Target, bacterioferritin from Legionellales: MKDKDFIKHIKKIREDARQHLKRGPVTENYGLDLKYVHDLLNSALATELICSLRYRKHYYQAAALGASVAAGEFLEHANQETDHANQIAQRIVQLGGEPDFSPNGLSERSHSDYVDCPDIECMVKENLIAERIAIDIYREMVHKIGNADPTTRHLLEGILAVEEEHADDLLDLAAEYKISLD

Starting design, a 94-residue minibinder: SRELLRRYAAEVAALMQSYARRGELPTPEEVEALLARRFDEAEAAGEVVFEEFGQVAIMVMPLFNAAQREVFFAGWKALLRRHRPRRDRREARQ

A model of the two together, with the target as the first chain:
């Protein structure tokens, strides 16, 4: 009885695998609404692009101010946010979606802000605020994806870990520059 | 001085390249040790303060791929955390 059910299940998988080959890794048993996942990932993409631009601007400002320790950290964070944007974009394409790099409406799609700052204290505080927003939102996205798309979940978990590390880095910078966070 | 910082950046790059020729990476501890040794020598000689040493990180960044930057910055952050207590103690004595 169980062997017949298992054999029928495998035969169905094999039959389904021959259908819709152009969908690639999006098989008949993909368990989430693709539009929902595409929209979720595109909002994260916009956020990573905004964060990359903010950190890169702050790098140039910090370097010009002679705050080389902060400048080095901001530049590396900007590079990592760009890497995240590319990873998310690649996943959207893999799921048959279209990554949205359009500058029109970029800020509105982003969960966090691009913020101009006059000094290192502002930069550290505003970047830390943005990282805390990202941490909470990535944690929520990991929950929303759940067990239905383990590949997307794994990607989001990896990014979340880096954003938590960024928050720690910003605490270390606050200590280095004697910035009060109270 | 800037020339001294360029030399230190070249040393870190050489360490990274020696491992890369074997398809490997140094450990974060090896990176930290090199950075700490060079900073301690330059500080003792009155040549560099820690803020200026941040230039080493900026100088090496375009030379490294993502994996190399990850290892470098792991060592760099460890140096930063170790230096902070030393600086705070020195400033408190003023």
């Amino acid at each position: 009885m169980k062997d017949k059910d298992f054999i029928k299940h495998i035969k169905k998988i094999r039959e389904d695998a021959r259908q819709h080959l152009k969908r690639g890794p999006v098989t008949e048993n993909y368990g989430l609404d693709l539009k929902y996942v595409h929209d979720l990932l595109n909002s994260a993409l916009a956020t990573e692009l905004i964060c990359s631009l903010r950190y890169r601007k702050h790098y140039y400002q910090a370097a010009a101010l002679g705050a080389s320790v902060a400048a080095g950290e901001f530049l590396e964070h900007a590079n990592q946010e760009t890497d995240h944007a590319n990873q998310i974009a690649q996943r959207i394409v893999q799921l048959g979606g279209e990554p949205d790099f359009s500058p029109n409406g970029l800020s509105e799609r982003s969960h966090s802000d691009y913020v101009d700052c006059p000094d290192i204290e502002c930069m550290v505080k505003e970047n830390l605020i943005a990282e805390r927003i990202a941490i909470d939102i990535y944690r929520e996205m990991v929950h929303k994806i759940g067990n239905a798309d383990p590949t997307t979940r794994h990607l989001l978990e990896g990014i979340l870990a880096v954003e938590e590390e960024h928050a720690d880095d910003l605490l270390d910078l606050a200590a280095e520059y004697k910035i009060s966070l109270d | 001085s800037r020339e001294l910082l360029r030399r230190y950046a070249a040393e870190v790059a050489a360490l990274m390249q020696s491992y890369a020729r074997r398809g490997e990476l140094p450990t974060p501890e090896e990176v930290e040790a090199l950075l700490a040794r060079r900073f301690d020598e330059a500080e003792a000689a009155g040549e560099v303060v820690f803020e200026e040493f941040g230039q080493v990180a900026i100088m090496v960044m375009p030379l490294f791929n993502a994996a190399q930057r990850e290892v470098f910055f792991a060592g760099w952050k460890a140096l930063l955390r170790r230096h902070r207590p030393r600086r705070d103690r020195r400033e408190a004595r003023q």

The site is a mostly helical surface of the target, centred on residues 66–83 and 162–178. It is rich in acidic side chains, including E73, E76, D83, E165, D169, D172 and E176, with a less polar patch around A67, V69 and Y177. The binder meets it with helices 3 and 4. Nothing here is measured in the lab: the structures and the effect of each mutation are all computed predictions. Each variant is made from the best design so far, the incumbent, and compared with it. Mutations always refer to the binder.

The first variant combines Q55H, R81Q and R87I. In the starting design, Q55 hydrogen-bonds to target S68, R81 forms a salt bridge with target D172, and R87 binds both the side chain and backbone of target E176, close to the like charge of target K178. The modelled interaction gets much weaker, and the variant has no reliable placement on the target. Removing positive charge opposite an acidic surface is a plausible cause, though the mutations cannot be judged separately.

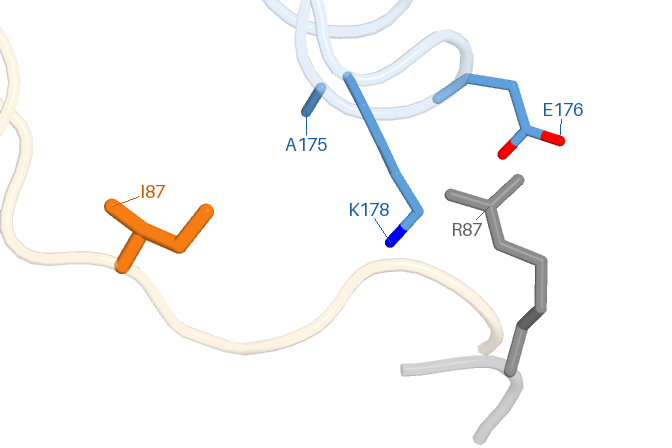
R87I near target A175, E176 and K178, overlaid on the incumbent's pose, with the old side chain in gray, the new one in orange and target residues in blue. These views use one predicted model apiece and draw its polar contacts as dashes; the text goes by what most predictions agree on, which may be fewer bonds.

Next come E51R, K77E and R84I. E51 lies against target A67 and Y177 and hydrogen-bonds to Y177 and the backbone of S68 and V69. K77 pairs with target E165 and D169, while R84 pairs with target D172 and rests against A175. Together the mutations are predicted to impair binding severely, leaving the binding mode uncertain. Arginine probably cannot accept the hydrogen bonds that glutamate does at 51, and E77 would face target acids, but either is only a candidate explanation.

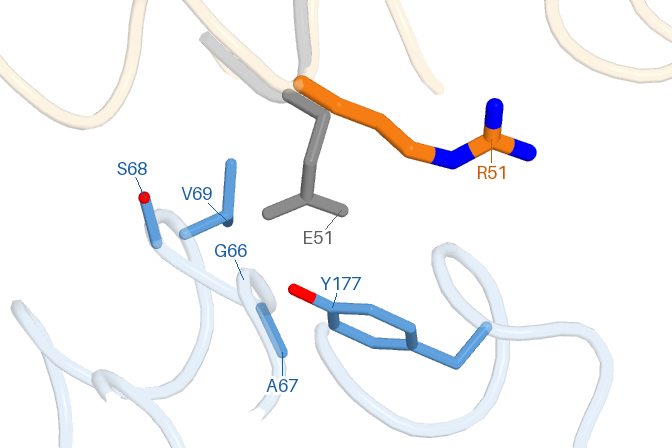
E51R with target G66, A67, S68, V69 and Y177, overlaid on the incumbent's pose.

W76Y changes a helix 4 tryptophan that only grazes target V69 and E73. The modelled interaction weakens sharply, and no dependable bound structure emerges. Such faint contacts do not explain so large a loss. The bulky indole may instead support the binder's own core and hold the interface helices in place.

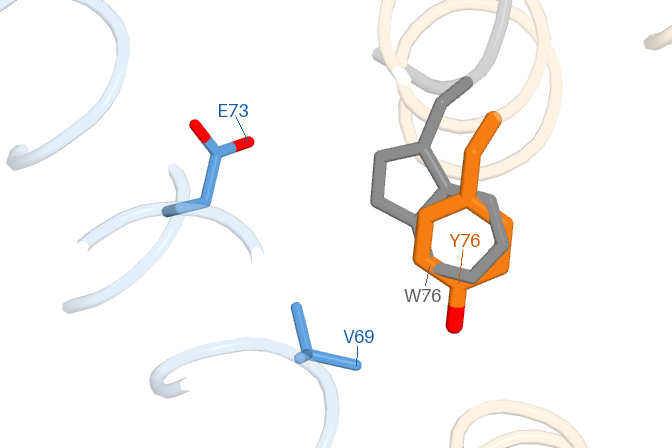
W76Y beside target V69 and E73.

Another variant carries R69K, R87E and E91R. R69 forms salt bridges with target E76 and D83, R87 with target E176, and E91 with target K178. Predicted binding is far poorer, and the binder's position becomes unclear. The charge reversals would set glutamate against target E176 and arginine against target K178, so repulsion is a reasonable guess, although no mutation is tested alone.

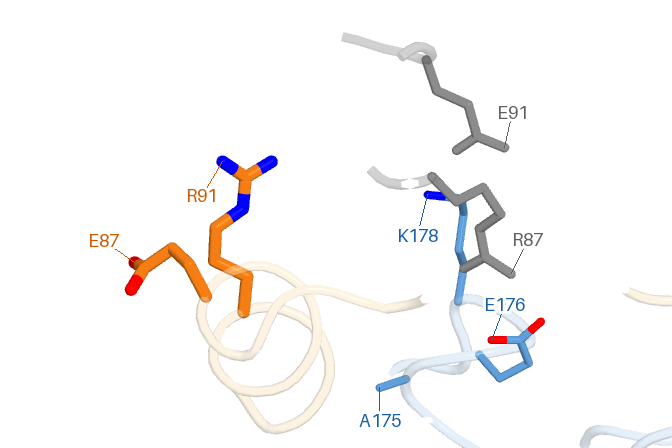
R87E and E91R near target A175, E176 and K178, overlaid on the incumbent's pose.

L80Y replaces a leucine that rests against target E176. This mutation is predicted to impair binding greatly, and the complex cannot be modelled with confidence. A large, rigid ring may not fit the space between helix 4 and the target.

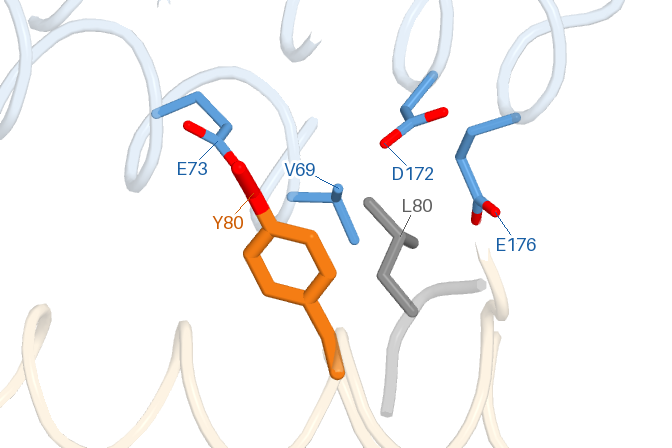
L80Y among target V69, E73, D172 and E176.

E51I, G54L and W76N are made together. E51 holds the target's S68–V69 backbone and Y177, G54 just brushes target S68 and V69, and W76 lightly meets target V69 and E73. The modelled interaction is again much weaker, with no trustworthy arrangement of the chains. Isoleucine cannot make the side-chain hydrogen bonds of E51, leucine adds bulk where the chains pass close, and asparagine removes a ring that already seemed important. Any of these could be responsible.

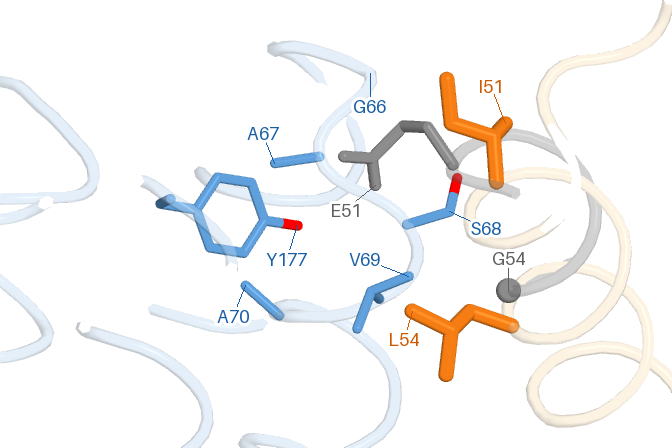
E51I and G54L with target residues 66–70 and Y177, overlaid on the incumbent's pose.

The next combination is E51L, G54I and R84S. It alters the same glutamate and glycine beside target S68 and V69, along with the arginine that pairs with target D172. Binding is predicted to suffer heavily, and the placement is unreliable. Lost polar contacts and crowding at position 54 are both plausible, but this variant cannot distinguish them.

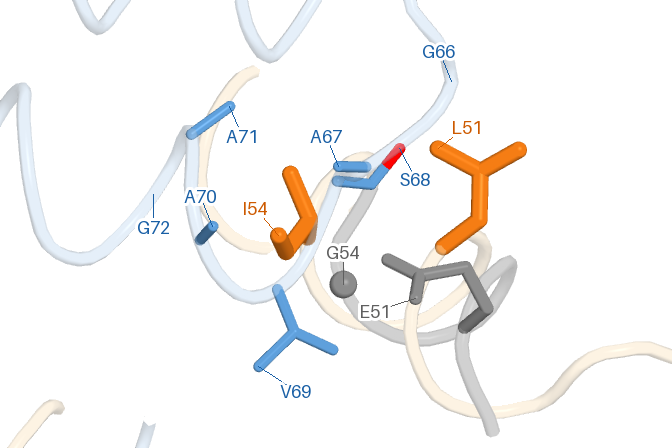
E51L and G54I with target residues 66–72, overlaid on the incumbent's pose.

F73V shortens a side chain that lies across target G72 and E76. The modelled interaction becomes far weaker, with no well-defined complex. Glycine leaves an open spot on the target helix that an aromatic ring can cover. Valine probably cannot reach it, and is also less suited to a helix. The starting design is still the incumbent.

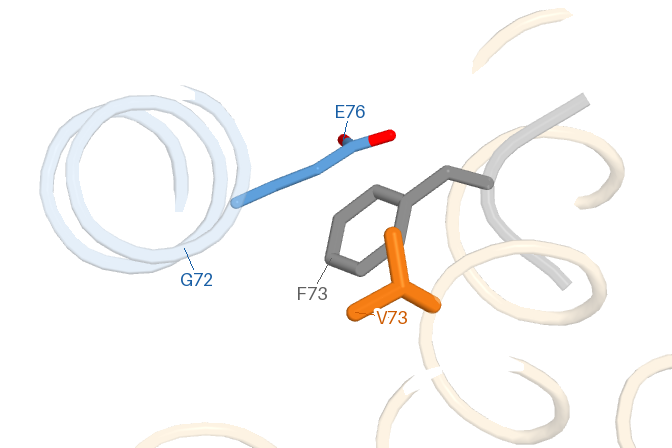
F73V opposite target G72 and E76.

Q55G, E70R and L80M come next. Q55 hydrogen-bonds to target S68, E70 has no consistent contact with the target, and L80 rests against target E176. The modelled interaction gets stronger, and the variant becomes the incumbent with all three mutations. R70 forms a new salt bridge with target E165, while G55 only skims target S68. M80 lightly touches target V69, E73, D172, L173 and E176, and the binder's R87 loses its close packing and backbone hydrogen bond with target E176.

Replacing an acid with a base opposite target E165 is an appealing explanation, and flexible methionine may fit where tyrosine apparently does not. Neither can take the credit alone. The result does show that the Q55 hydrogen bond is dispensable in this combination.

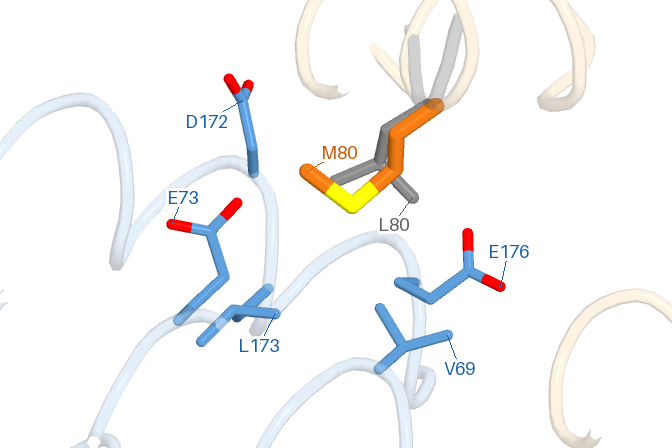
L80M among target V69, E73, D172, L173 and E176.

M61Q changes a helix 3 methionine that lies against target G72, L75 and E76. It is predicted to improve binding by a large margin and is carried into the new incumbent. Q61 stays against target L75 and E76 and adds hydrogen bonds to the backbone of G72 and E76. The binder's I58 also gains contact with target A71. Glutamine is about as long as methionine, so it likely preserves the fit while its amide satisfies exposed polar groups on the target helix.

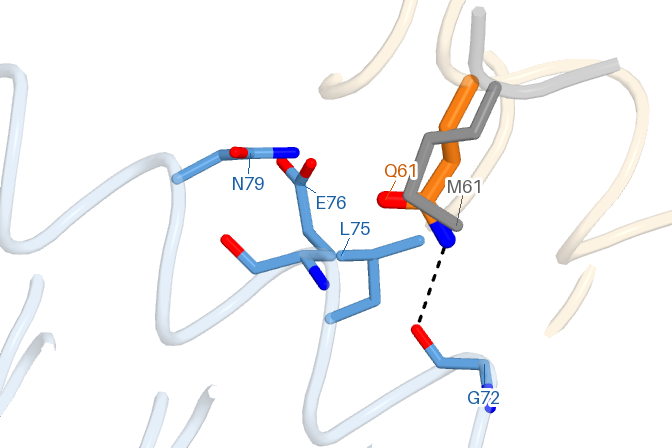
M61Q with target G72, L75, E76 and N79.

P85A replaces a helix 4 proline that makes no lasting contact with the target. The modelled interaction strengthens, so A85 joins the incumbent. Alanine makes no steady contact either, but nearby R87 rearranges. It gives up its salt bridge with target E176, hydrogen-bonds to the backbone of A175 and E176, and comes close to the like charge of K178. Proline disrupts helical hydrogen bonding, so removing it probably lets the end of helix 4 settle in a more useful position.

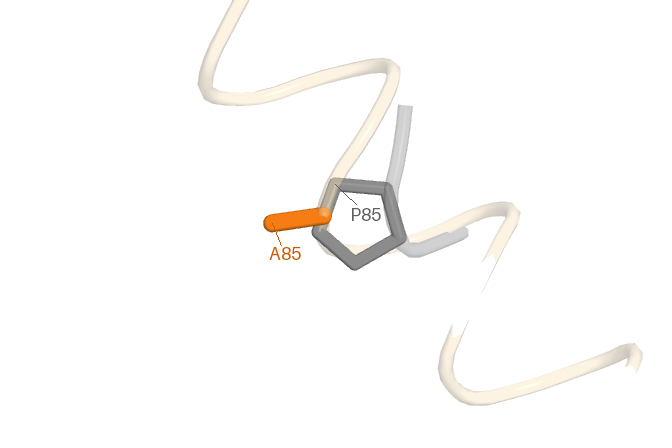
P85A, with no target residue close enough to be drawn.

R84K exchanges one base for another. In the incumbent, R84 binds the side chain and backbone of target D172 and rests against A175. Predicted binding is essentially unchanged, and the incumbent keeps R84. K84 retains only the contact with target A175, but the binder's K77 picks up salt bridges with target D168 and D172. Elsewhere, E51 gains contact with target G66 and R87 loses its packing against target K178. Neighbouring bases seem able to cover for one another along this acidic stretch.

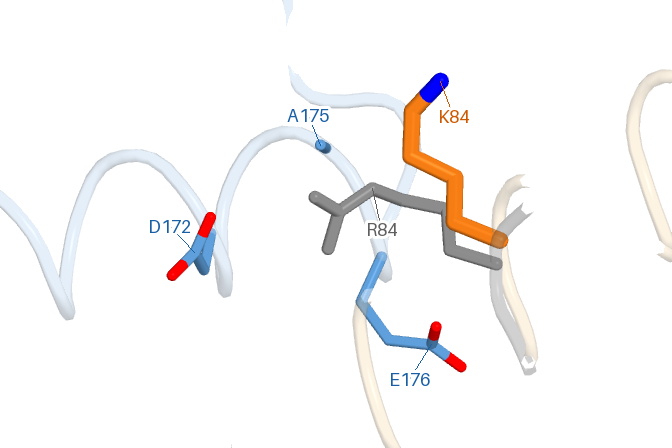
R84K near target D172, A175 and E176.

E51L is now made on its own, replacing the glutamate that hydrogen-bonds to target Y177 and the S68–V69 backbone. The modelled interaction gets much weaker, and the binder no longer has a credible docking position. Because this mutation is isolated, it shows that position 51 matters in itself. The carboxylate likely anchors helix 3 by accepting hydrogen bonds, which leucine cannot do despite its similar size.

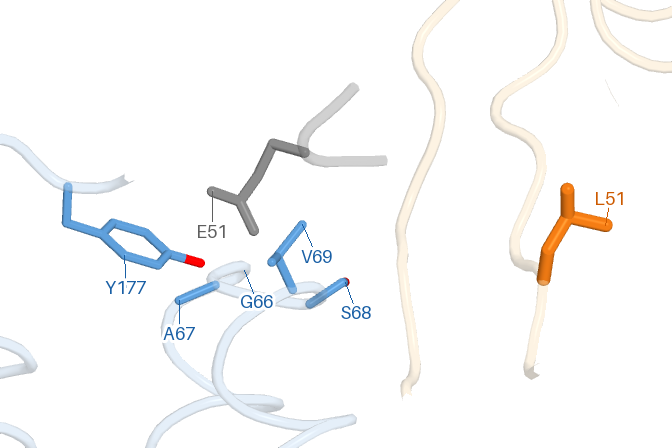
E51L with target G66, A67, S68, V69 and Y177, overlaid on the incumbent's pose.

R69I replaces the arginine that lies along target E76 and forms salt bridges with E76 and D83. It leaves predicted binding about level and is not adopted. I69 still rests against target E76, but the salt bridges are gone. They apparently contribute little overall, perhaps because water competes for charged groups at the edge of an interface.

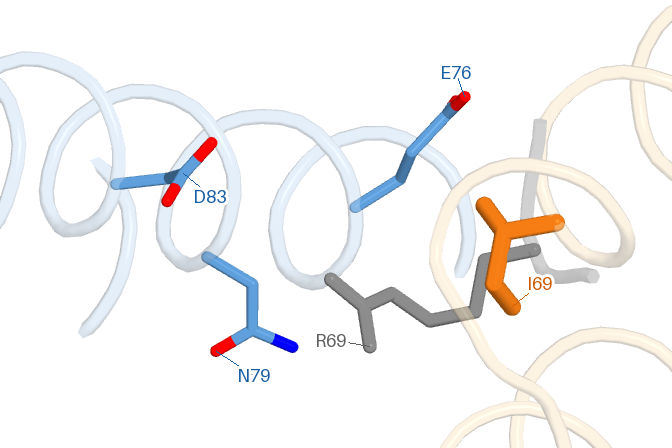
R69I near target E76, N79 and D83.

E51S, A66V and R70A are introduced together. E51 engages target A67, S68, V69 and Y177, A66 just reaches target D83, and R70 pairs with target E165. The combination is predicted to impair binding substantially, and the incumbent stands. S51 only grazes target G66, S68 and V69, V66 keeps a faint contact with target D83, and A70 has no steady partner. Serine is probably too short to replace the glutamate's hydrogen bonds, consistent with the other variants at 51, though the lost salt bridge at 70 may also contribute.

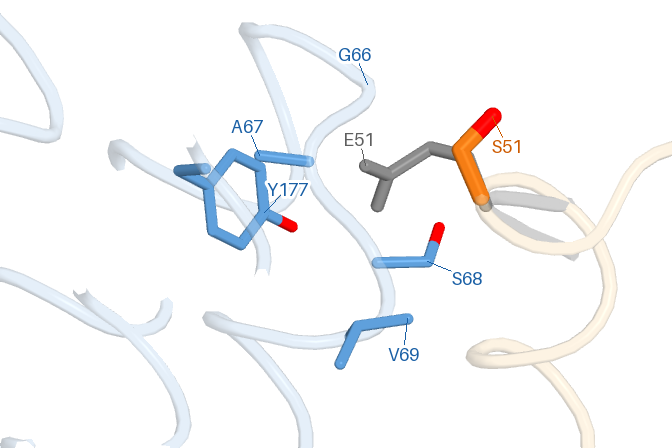
E51S with target G66, A67, S68, V69 and Y177.

The best design overall carries Q55G, M61Q, E70R, L80M and P85A. Its predicted interface is confident, and its modelled interaction is much stronger than that of the starting design.

Final design: SRELLRRYAAEVAALMQSYARRGELPTPEEVEALLARRFDEAEAAGEVVFEEFGGVAIMVQPLFNAAQRRVFFAGWKALMRRHRARRDRREARQ

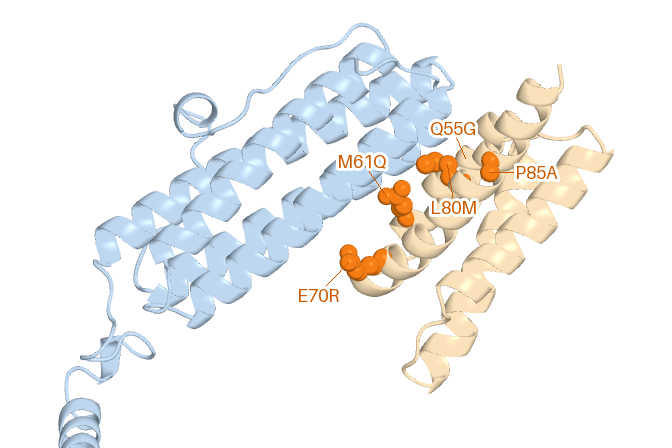
The whole final complex, with the target in pale blue, the binder in pale orange and side chains that differ from the start as orange spheres.

Against this target, the predictions favor a binder that hydrogen-bonds to exposed backbone. Glutamate at binder position 51 engages target S68, V69 and Y177, and glutamine at 61 engages target G72 and E76. Around these, they favor phenylalanine at 73 over target G72, tryptophan at 76, and an aliphatic side chain such as methionine at 80, against target D172 and E176. The binder's F50 and I58 add nonpolar contacts near target V69 and A71, though neither is varied here.

Along helix 4, the favored design sets bases at 70, 77, 81 and 84 opposite target E165, D169 and D172, with R87 at the backbone of target A175 and E176, and E91 beside target K178. Individual salt bridges can be expendable, as at 69 and 84. The predictions argue against losing the carboxylate at 51, shrinking the aromatics at 73 or 76, and placing tyrosine at 80 or proline at 85. Bulk at 54 and reversed charges at 77, 87 or 91 also look risky, but that evidence comes only from combined mutations.